Side-chain recognition between a minibinder and a RelE/ParE family toxin

The target was a type II toxin-antitoxin system toxin of the RelE/ParE family, from Alphaproteobacteria. Its site was a largely helical surface where nonpolar side chains lay among charged ones.

Target sequence: MEKDGTRPGVLDDRAIRTECGRPRMRLKAGDGFDKFLLTVGPGQCRAGCAGMSHLLTGPAERDILDILRTTRTRFGTAQLRTYAMLIDRAIHMVAEDPGRPGMLPRPELGPDVRLFHLELAAGRRGAAAHCLYYTTGLLPDGTVGTIILRVLHEGMEPRRKVARSLTGLAS

Starting binder, 63 residues: MPKPKSEVFFIEIAGRPYLAIDNYVIDELQLYKLDGPLSEEERRAVAAEGERLLRRQEEEYNA

Backbone model:
């Protein structure tokens, strides 16, 4: 029987560096799985190292993970996979064309803030209940691209949540 | 309604791969962010280790 709670993740939050010096992965704390990932997948910095087209902010990432956890609990793994794919598709759609048909400008939420309802990525009315809030700005690689600020249920009040995400970018 | 089964799989969010461990024995979805694309061999190895972690979690829960 392993000891409970002792040093399972002394190295848990360490970034694995690639040959290019970029962090390879960020691992969840708590067990020996982190050490496995350090030994299995050495980073490759090859001809496929393309620049970013978008940035998923910390708040937006947390929104998505929470949505997926809720989807799993209510509807099961098949819907989890489907909804993850839908969110990914919507993000790529607004990254490719930030002014695409169906987006709504939301300048009251912040400079160049826009809204895109996920049902528009599904191609079927009622297939999604969340809205993607995004802006355009400077990405960490120095290029201009799409910044995903939040992913919120359509019934949520967005002002404070979007403002908090924008403040996080400035710091 | 069918009983949900625990499983290990990959999802992609905003161009980033995640390993998902969906453990219905402990009622927990675990998501591990992966660094960049993995080769097919690396994916199989990561998934296999995910399966081992899932089994260990189930054993510890039942102990």
């Amino acid at each position: 029987m392993e000891k409970d709670g002792t040093r399972p993740g002394v190295l848990d939050d360490r970034a694995i560096r690639t040959e290019c010096g970029r962090p390879r992965m960020r691992l969840k704390a708590g067990d020996g799985f982190d050490k496995f990932l350090l030994t299995v997948g050495p980073g490759q910095c090859r001809a496929g190292c393309a620049g970013m087209s978008h940035l998923l902010t910390g708040p937006a990432e947390r929104d998505i993970l929470d949505i997926l956890r809720t989807t799993r609990t209510r509807f099961g793994t098949a819907q989890l996979r489907t909804y993850a794919m839908l969110i990914d598709r919507a993000i790529h759609m607004v990254a490719e064309d930030p002014g695409r048909p169906g987006m709504l400008p939301r300048p009251e939420l912040g400079p160049d803030v826009r809204l895109f309802h996920l049902e528009l990525a599904a191609g079927r009315r009622g297939a999604a209940a969340h809205c993607l809030y995004y802006t355009t700005g400077l990405l960490p690689d120095g290029t201009v691209g799409t910044i995903i600020l939040r992913v919120l249920h359509e019934g949520m009040e967005p002002r404070r949540k979007v403002a908090r995400s924008l403040t996080g970018l400035a710091s | 309604m069918p009983k949900p089964k625990s499983e290990v799989f990959f999802i992609e969010i905003a161009g980033r791969p995640y390993l998902a461990i969906d453990n219905y024995v402990i009622d927990e979805l675990q998501l591990y962010k992966l660094d960049g694309p993995l080769s097919e061999e690396e994916r199989r190895a990561v998934a296999a280790e995910g399966e081992r972690l899932l089994r260990r979690q189930e054993e510890e829960y039942n102990a």

The binder initially met the site mainly through three strands and their connecting loops. All structures and binding effects described here came from computation, and none was measured. Each candidate was made from the best design so far, the current lead, and compared with it.

The first candidate, I13L+Q30E, was predicted to bind more tightly. In the binder's first strand, Leu13 rested against target Ile64 as isoleucine had, while position 30 in the third strand made no lasting contact before or after. The binder shifted, bringing its Glu42 against target Val40. Leucine's branch, farther from the backbone, may have fitted better, but neither mutation was tested alone. Both were carried forward.

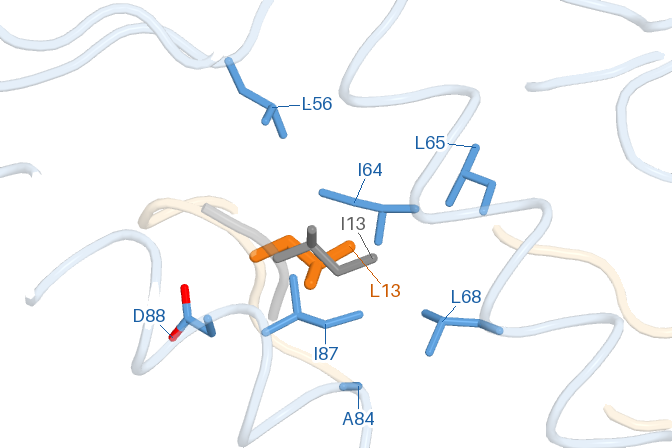
I13L near target Ile64, Leu65 and Ala84, with the old side chain gray, the new one orange and target residues blue. Throughout, dashed lines are the polar contacts of just the one model drawn; the text follows the consensus of the predictions, so the two can differ.

L13R+D27Y was expected to be a much weaker binder, and no reliable complex emerged. It put a charge where binder Leu13 had met nonpolar target Ile64, and removed the third-strand carboxylate that had formed a salt bridge with target Arg72. Either change could have been costly.

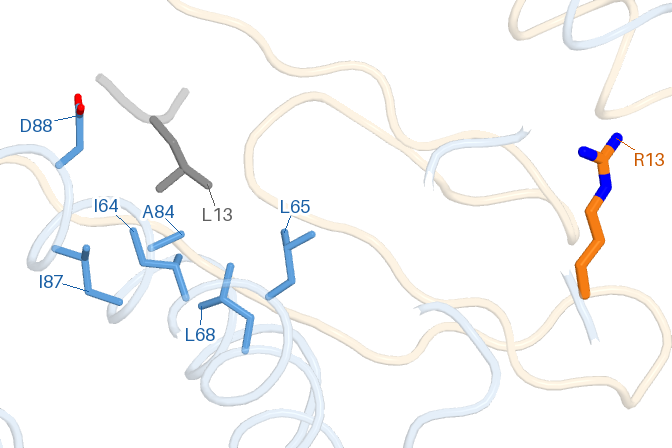
L13R, overlaid on the earlier pose, near target Ile64, Leu65 and Leu68.

L19I, in the second strand, was predicted to weaken binding. Binder Leu19 had only grazed target Phe33, whereas isoleucine packed against it. The binder also moved, its Ile26 meeting target Lys28 and its Glu30 and Tyr32 hydrogen bonding to the backbone of target Gly30. These added contacts did not explain the decline, and leucine stayed.

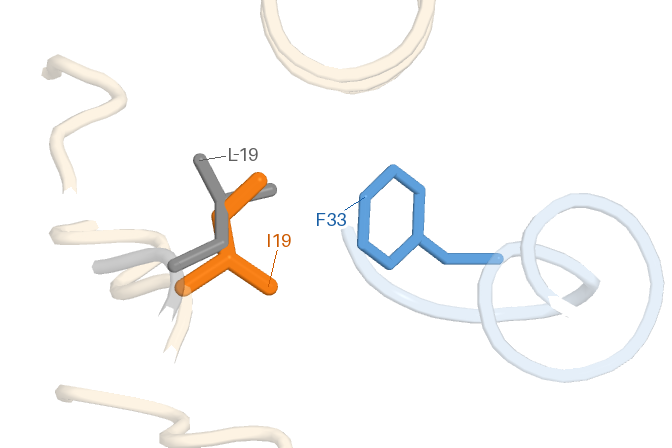
L19I beside target Phe33.

With L29A+P37F, the modelled interaction got far weaker, and the binder could not be placed with confidence. Its third-strand Leu29 had lain against target Arg69 and Leu80, while its loop residue Pro37 had no stable contact. Alanine probably left a gap in the packing, although replacing proline could also have disturbed the loop.

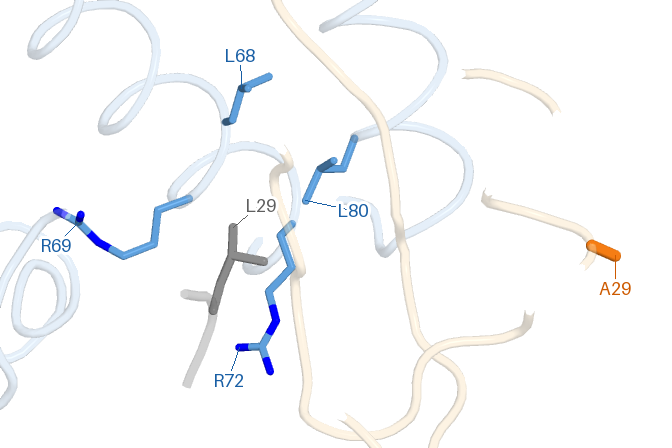
L29A, overlaid on the earlier pose, near target Leu68, Arg69, Arg72 and Leu80.

E7Q+E28K was predicted to be helpful. In the first strand, binder Glu7 had packed on target Thr77 and formed a salt bridge with Arg81, but neutral glutamine only brushed them. Position 28, in the third strand, went from skimming target Ala15 and Arg72 to skimming Arg72 alone. As the binder shifted, its Tyr18, Lys33 and Glu49 gained packing on target Leu65, Glu61 and Leu11, respectively. That may have outweighed the lost salt bridge, though neither mutation could be credited separately. This candidate became the current lead.

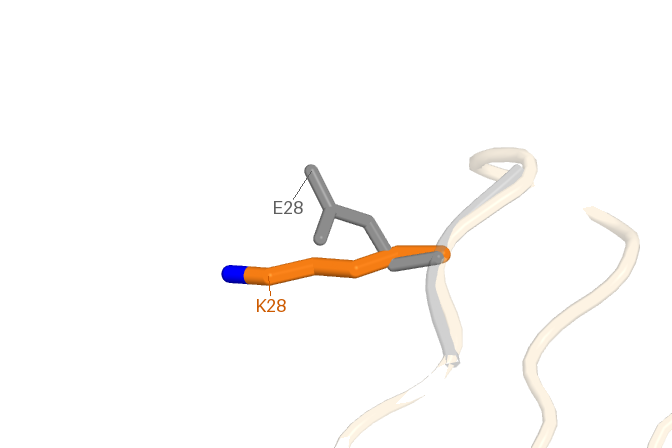
E28K, with the old binder overlaid on the new pose and no target residue near enough to draw.

L31F was predicted to strengthen binding. In the third strand, leucine had packed only on target Leu65, whereas phenylalanine also reached Leu68 and Arg69. The broad ring plausibly covered more of the helix, including the hydrocarbon stem of the arginine. A shift brought binder Gln7 against target Thr77, while binder Ala14, Tyr18 and Glu49 lost their packing on target Ile91, Leu65 and Leu11, respectively. Phe31 was retained in the current lead.

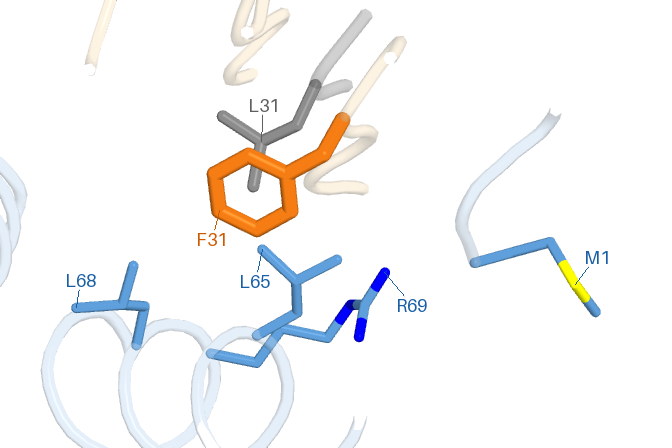
L31F near target Leu65, Leu68 and Arg69.

L53I, in the binder's helix, was predicted to be harmless. Leucine had packed on target Phe33, and isoleucine held no steady contact, suggesting that this packing contributed little. With nothing gained, the mutation was set aside.

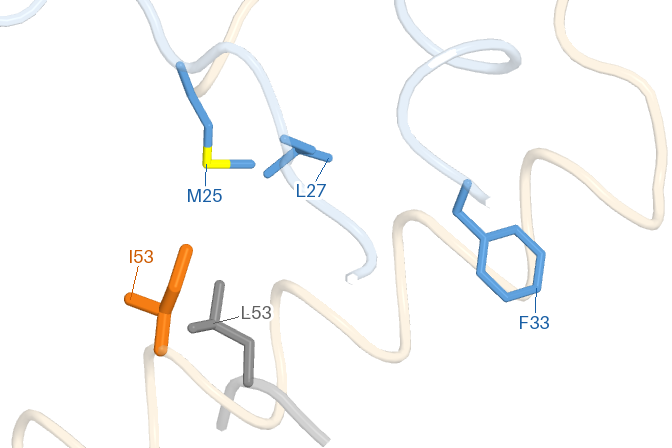
L53I near target Met25, Leu27 and Phe33.

A14G+K28E left the modelled interaction about as strong and was not adopted. In the loop after the first strand, binder Ala14 had packed on target Leu56 and formed a backbone hydrogen bond to Asp88. Glycine gave up the packing but kept that bond and added another to target His54, possibly in compensation. In the shifted complex, binder Glu28 only brushed target Arg24 and Arg72, much as lysine had brushed Arg72.

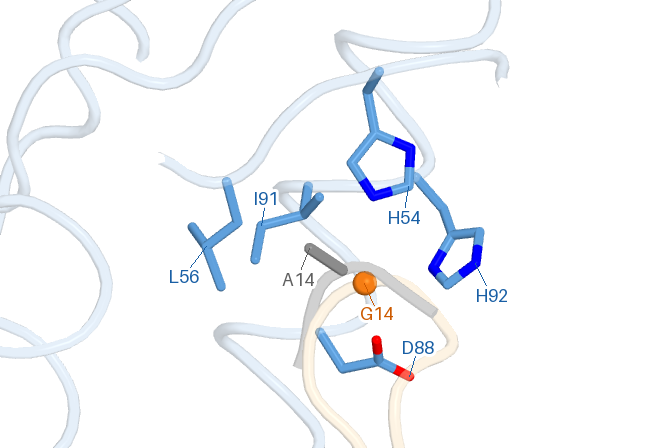
A14G near target His54, Leu56 and Asp88.

N23E, in the second strand, was expected to be a weaker binder. Both asparagine and glutamate made only glancing contact with target Arg72, so the new charge found no salt bridge. The binder moved, its Asp22 losing packing on target Arg72 and its Tyr24 a hydrogen bond to Thr77. Binder Leu29 left target Leu80, though it gained a backbone hydrogen bond to Arg69. The cost seemed to arise through these neighbors, and Asn23 was kept.

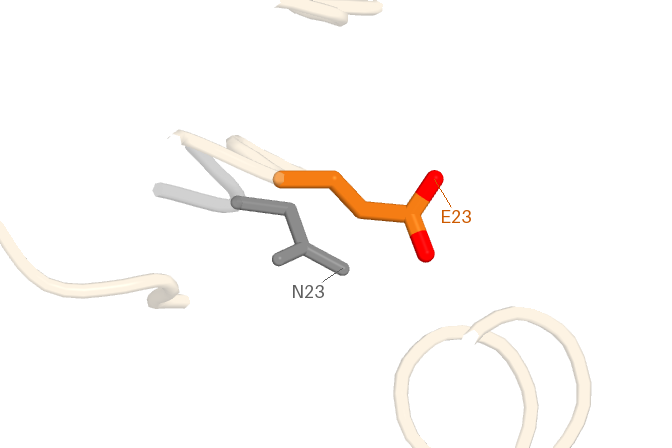
N23E, with no target residue near enough to draw.

E12H+G15Y was predicted to be very harmful and yielded no dependable binding arrangement. Binder Glu12, in the first strand, had lightly touched target Ala84 and Asp88, and Gly15, in the following loop, had skimmed His54, Asp88 and His92. Tyrosine may have crowded the loop or denied it a backbone shape that glycine allowed, but histidine's share was unknown.

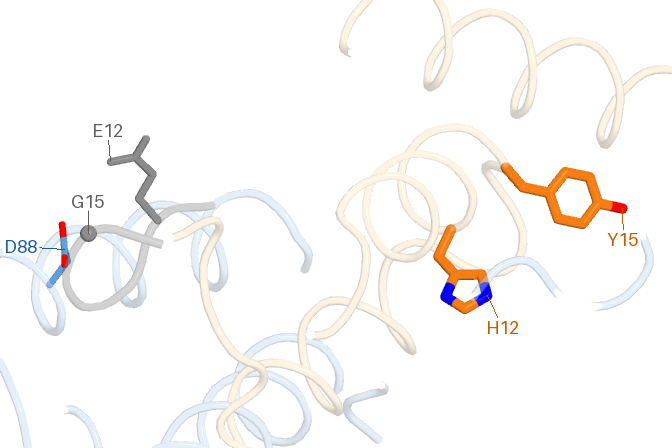
G15Y and E12H, overlaid on the earlier pose, near target Asp88.

D22W was predicted to bind far more weakly. In the second strand, binder Asp22 had packed against target Arg72, formed a salt bridge with it and hydrogen bonded to Thr77. Tryptophan made no lasting contact, and the binder took up a different position. A small carboxylate appeared to anchor this polar patch in a way that a bulky, uncharged ring could not.

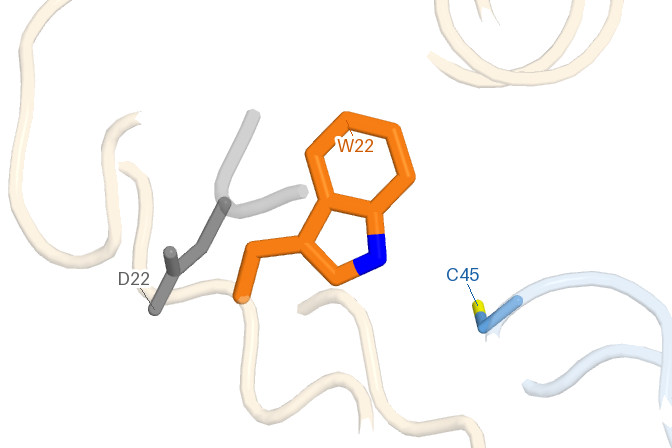
D22W near target Cys45, with the old binder overlaid on the new pose.

F31E was predicted to weaken binding greatly, leaving the binder's placement uncertain. It removed the ring that had covered target Leu65, Leu68 and Arg69. Although an arginine was available, a carboxylate probably suited the two leucines poorly. The order at binder position 31, phenylalanine over leucine and glutamate far below phenylalanine, pointed to a need for nonpolar surface.

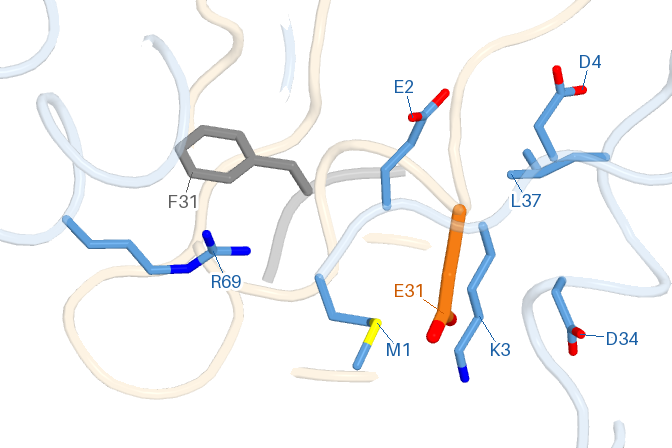
F31E, overlaid on the earlier pose, near target Asp34, Leu37 and Arg69.

For E42V, in the binder's helix, the modelled interaction was essentially unchanged. Glutamate had no steady contact in the current lead, and valine just reached target Val40 and Gln44. A shift brought binder Val46 against target Val40 without evident benefit, and the mutation was dropped.

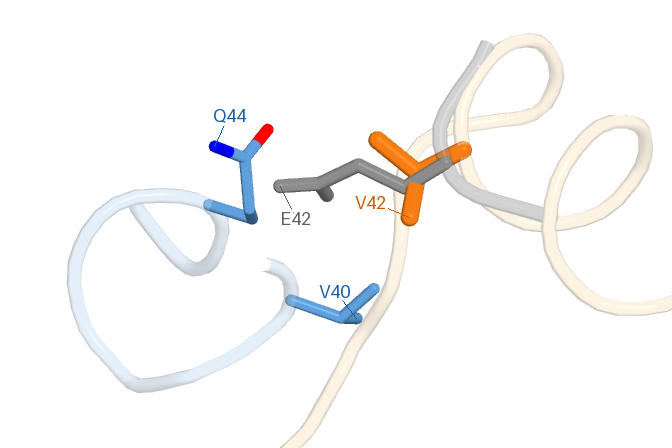
E42V near target Val40 and Gln44, with the old binder overlaid on the new pose.

L13V was expected to be a much weaker binder. Valine still packed on target Ile64, but the binder shifted, its Gln7 and Leu29 losing their packing on target Thr77 and Leu80, respectively. Binder Gln7 gained a hydrogen bond to target Arg81, and Ala14 gained packing on His54 and Ile91, without making up the loss. The shorter side chain may have kept its contact only by reseating the strands, so Leu13 remained.

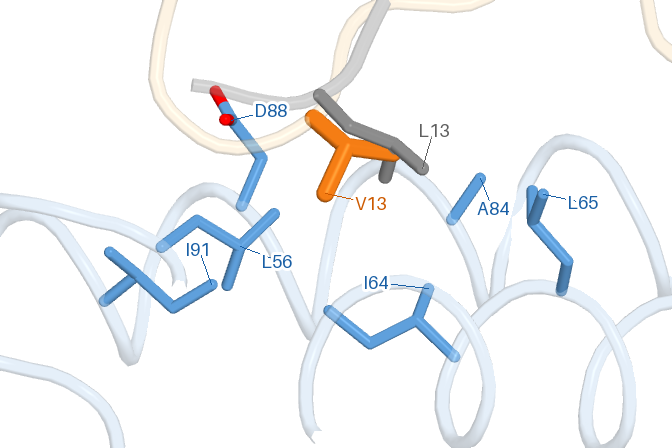
L13V near target Leu56, Ile64, Leu65 and Ala84.

E42A was predicted to be harmless but no improvement. Like valine, alanine grazed target Val40 and Gln44 where glutamate had made no lasting contact. The binder shifted, its Val46 meeting target Leu37 and Val40 and its Lys33 losing packing on Glu61. Position 42 appeared tolerant, and the current lead stood.

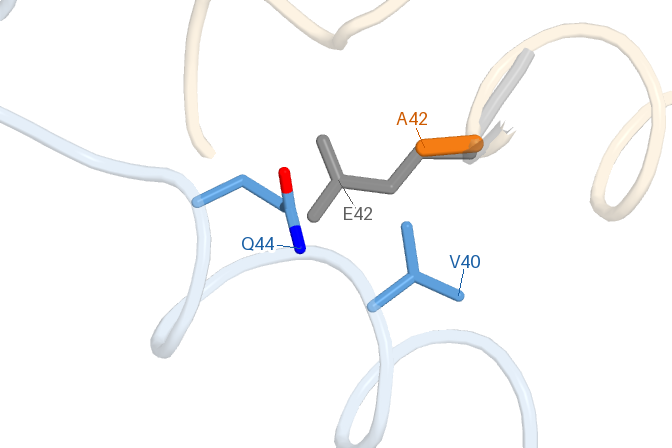
E42A near target Val40 and Gln44, with the old binder overlaid on the new pose.

D35W+A45Y was predicted to be strongly harmful, with no convincing model of the complex. Binder Asp35, in the loop after the third strand, had packed on target Leu38, while Ala45 in the helix had no steady contact. Either large ring might have crowded the interface or the binder's own fold, and their effects could not be separated.

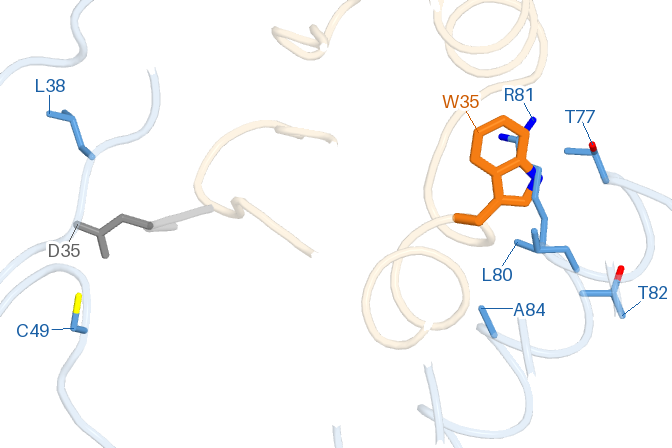
D35W, overlaid on the earlier pose, near target Leu38, Cys49, Leu80 and Arg81.

E12A was expected to bind about as well as the current lead and was not kept. Alanine touched target Ala84 and Asp88 as faintly as glutamate had, and a shift cost binder Lys33 its packing on target Glu61. The dispensable glutamate cast more suspicion on G15Y in the earlier pair, although histidine at position 12 was never tested alone.

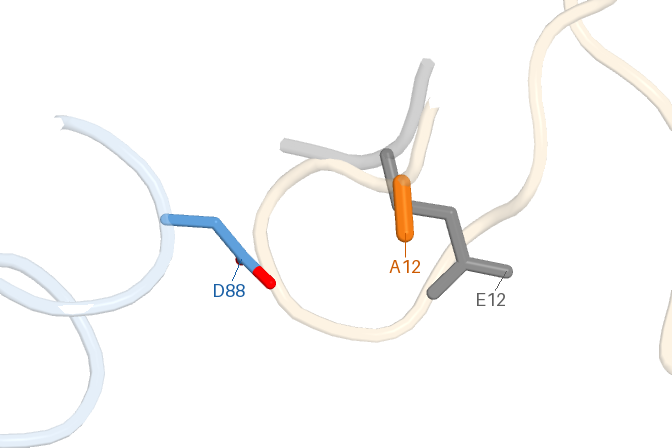
E12A beside target Asp88.

D35P was predicted neither to strengthen nor to weaken binding. The binder shifted, and this loop position exchanged packing on target Leu38 for packing on Val40. One modest contact seemed to substitute for another, with no need for the charge. The current lead was unchanged.

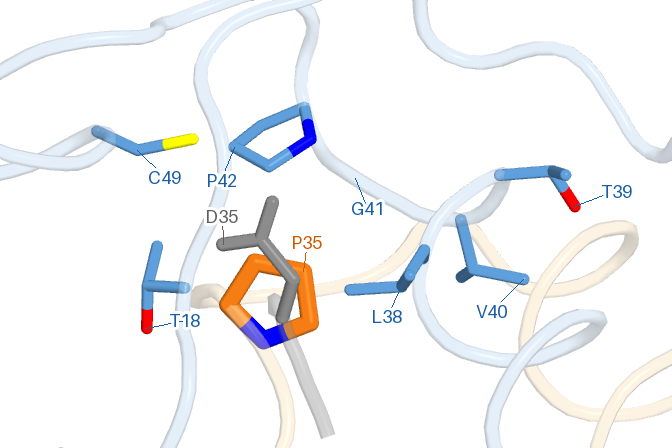
D35P near target Leu38, Thr39 and Val40.

The best design overall was the candidate that introduced L31F, carrying E7Q+I13L+E28K+Q30E+L31F. It was predicted to bind far more tightly than the starting binder, and its interface was modelled with confidence.

Final binder: MPKPKSQVFFIELAGRPYLAIDNYVIDKLEFYKLDGPLSEEERRAVAAEGERLLRRQEEEYNA

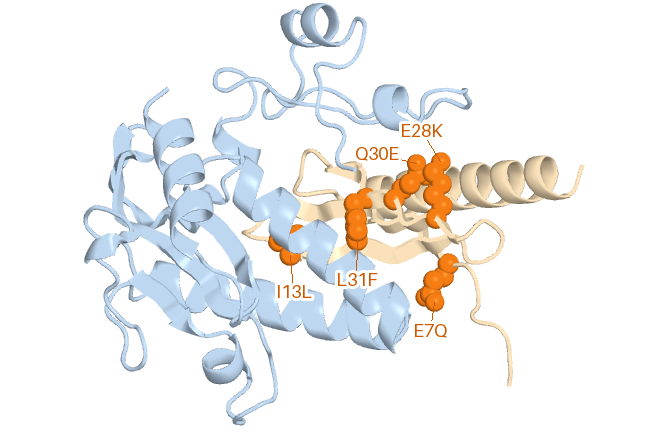
The whole final complex, with the target pale blue, the binder pale orange and side chains that differ from the start as orange spheres.

The predictions favored a binder that laid well-fitted nonpolar side chains along the target's helices and held a polar anchor beside them. The clearest preferences were an aromatic ring at binder position 31 over target Leu65, Leu68 and Arg69, leucine's length at position 13 against target Ile64, and aspartate at position 22 between target Arg72 and Thr77. Leucine at position 19 and asparagine at 23 were also preferred to the replacements tried. Binder Leu29 over target Leu80, Asp27 beside target Arg72 and the loop residue Gly15 looked worth preserving, though they were changed only in pairs. Binder Phe9, Ile11, Tyr18, Tyr24 and Lys33 added contacts that no mutation tested directly, while positions 12, 35, 42 and 53 each tolerated a small or similarly sized substitute. The predictions argued against putting charge on the nonpolar patches, shortening the side chains that filled them, or replacing the anchoring aspartate with a bulky ring.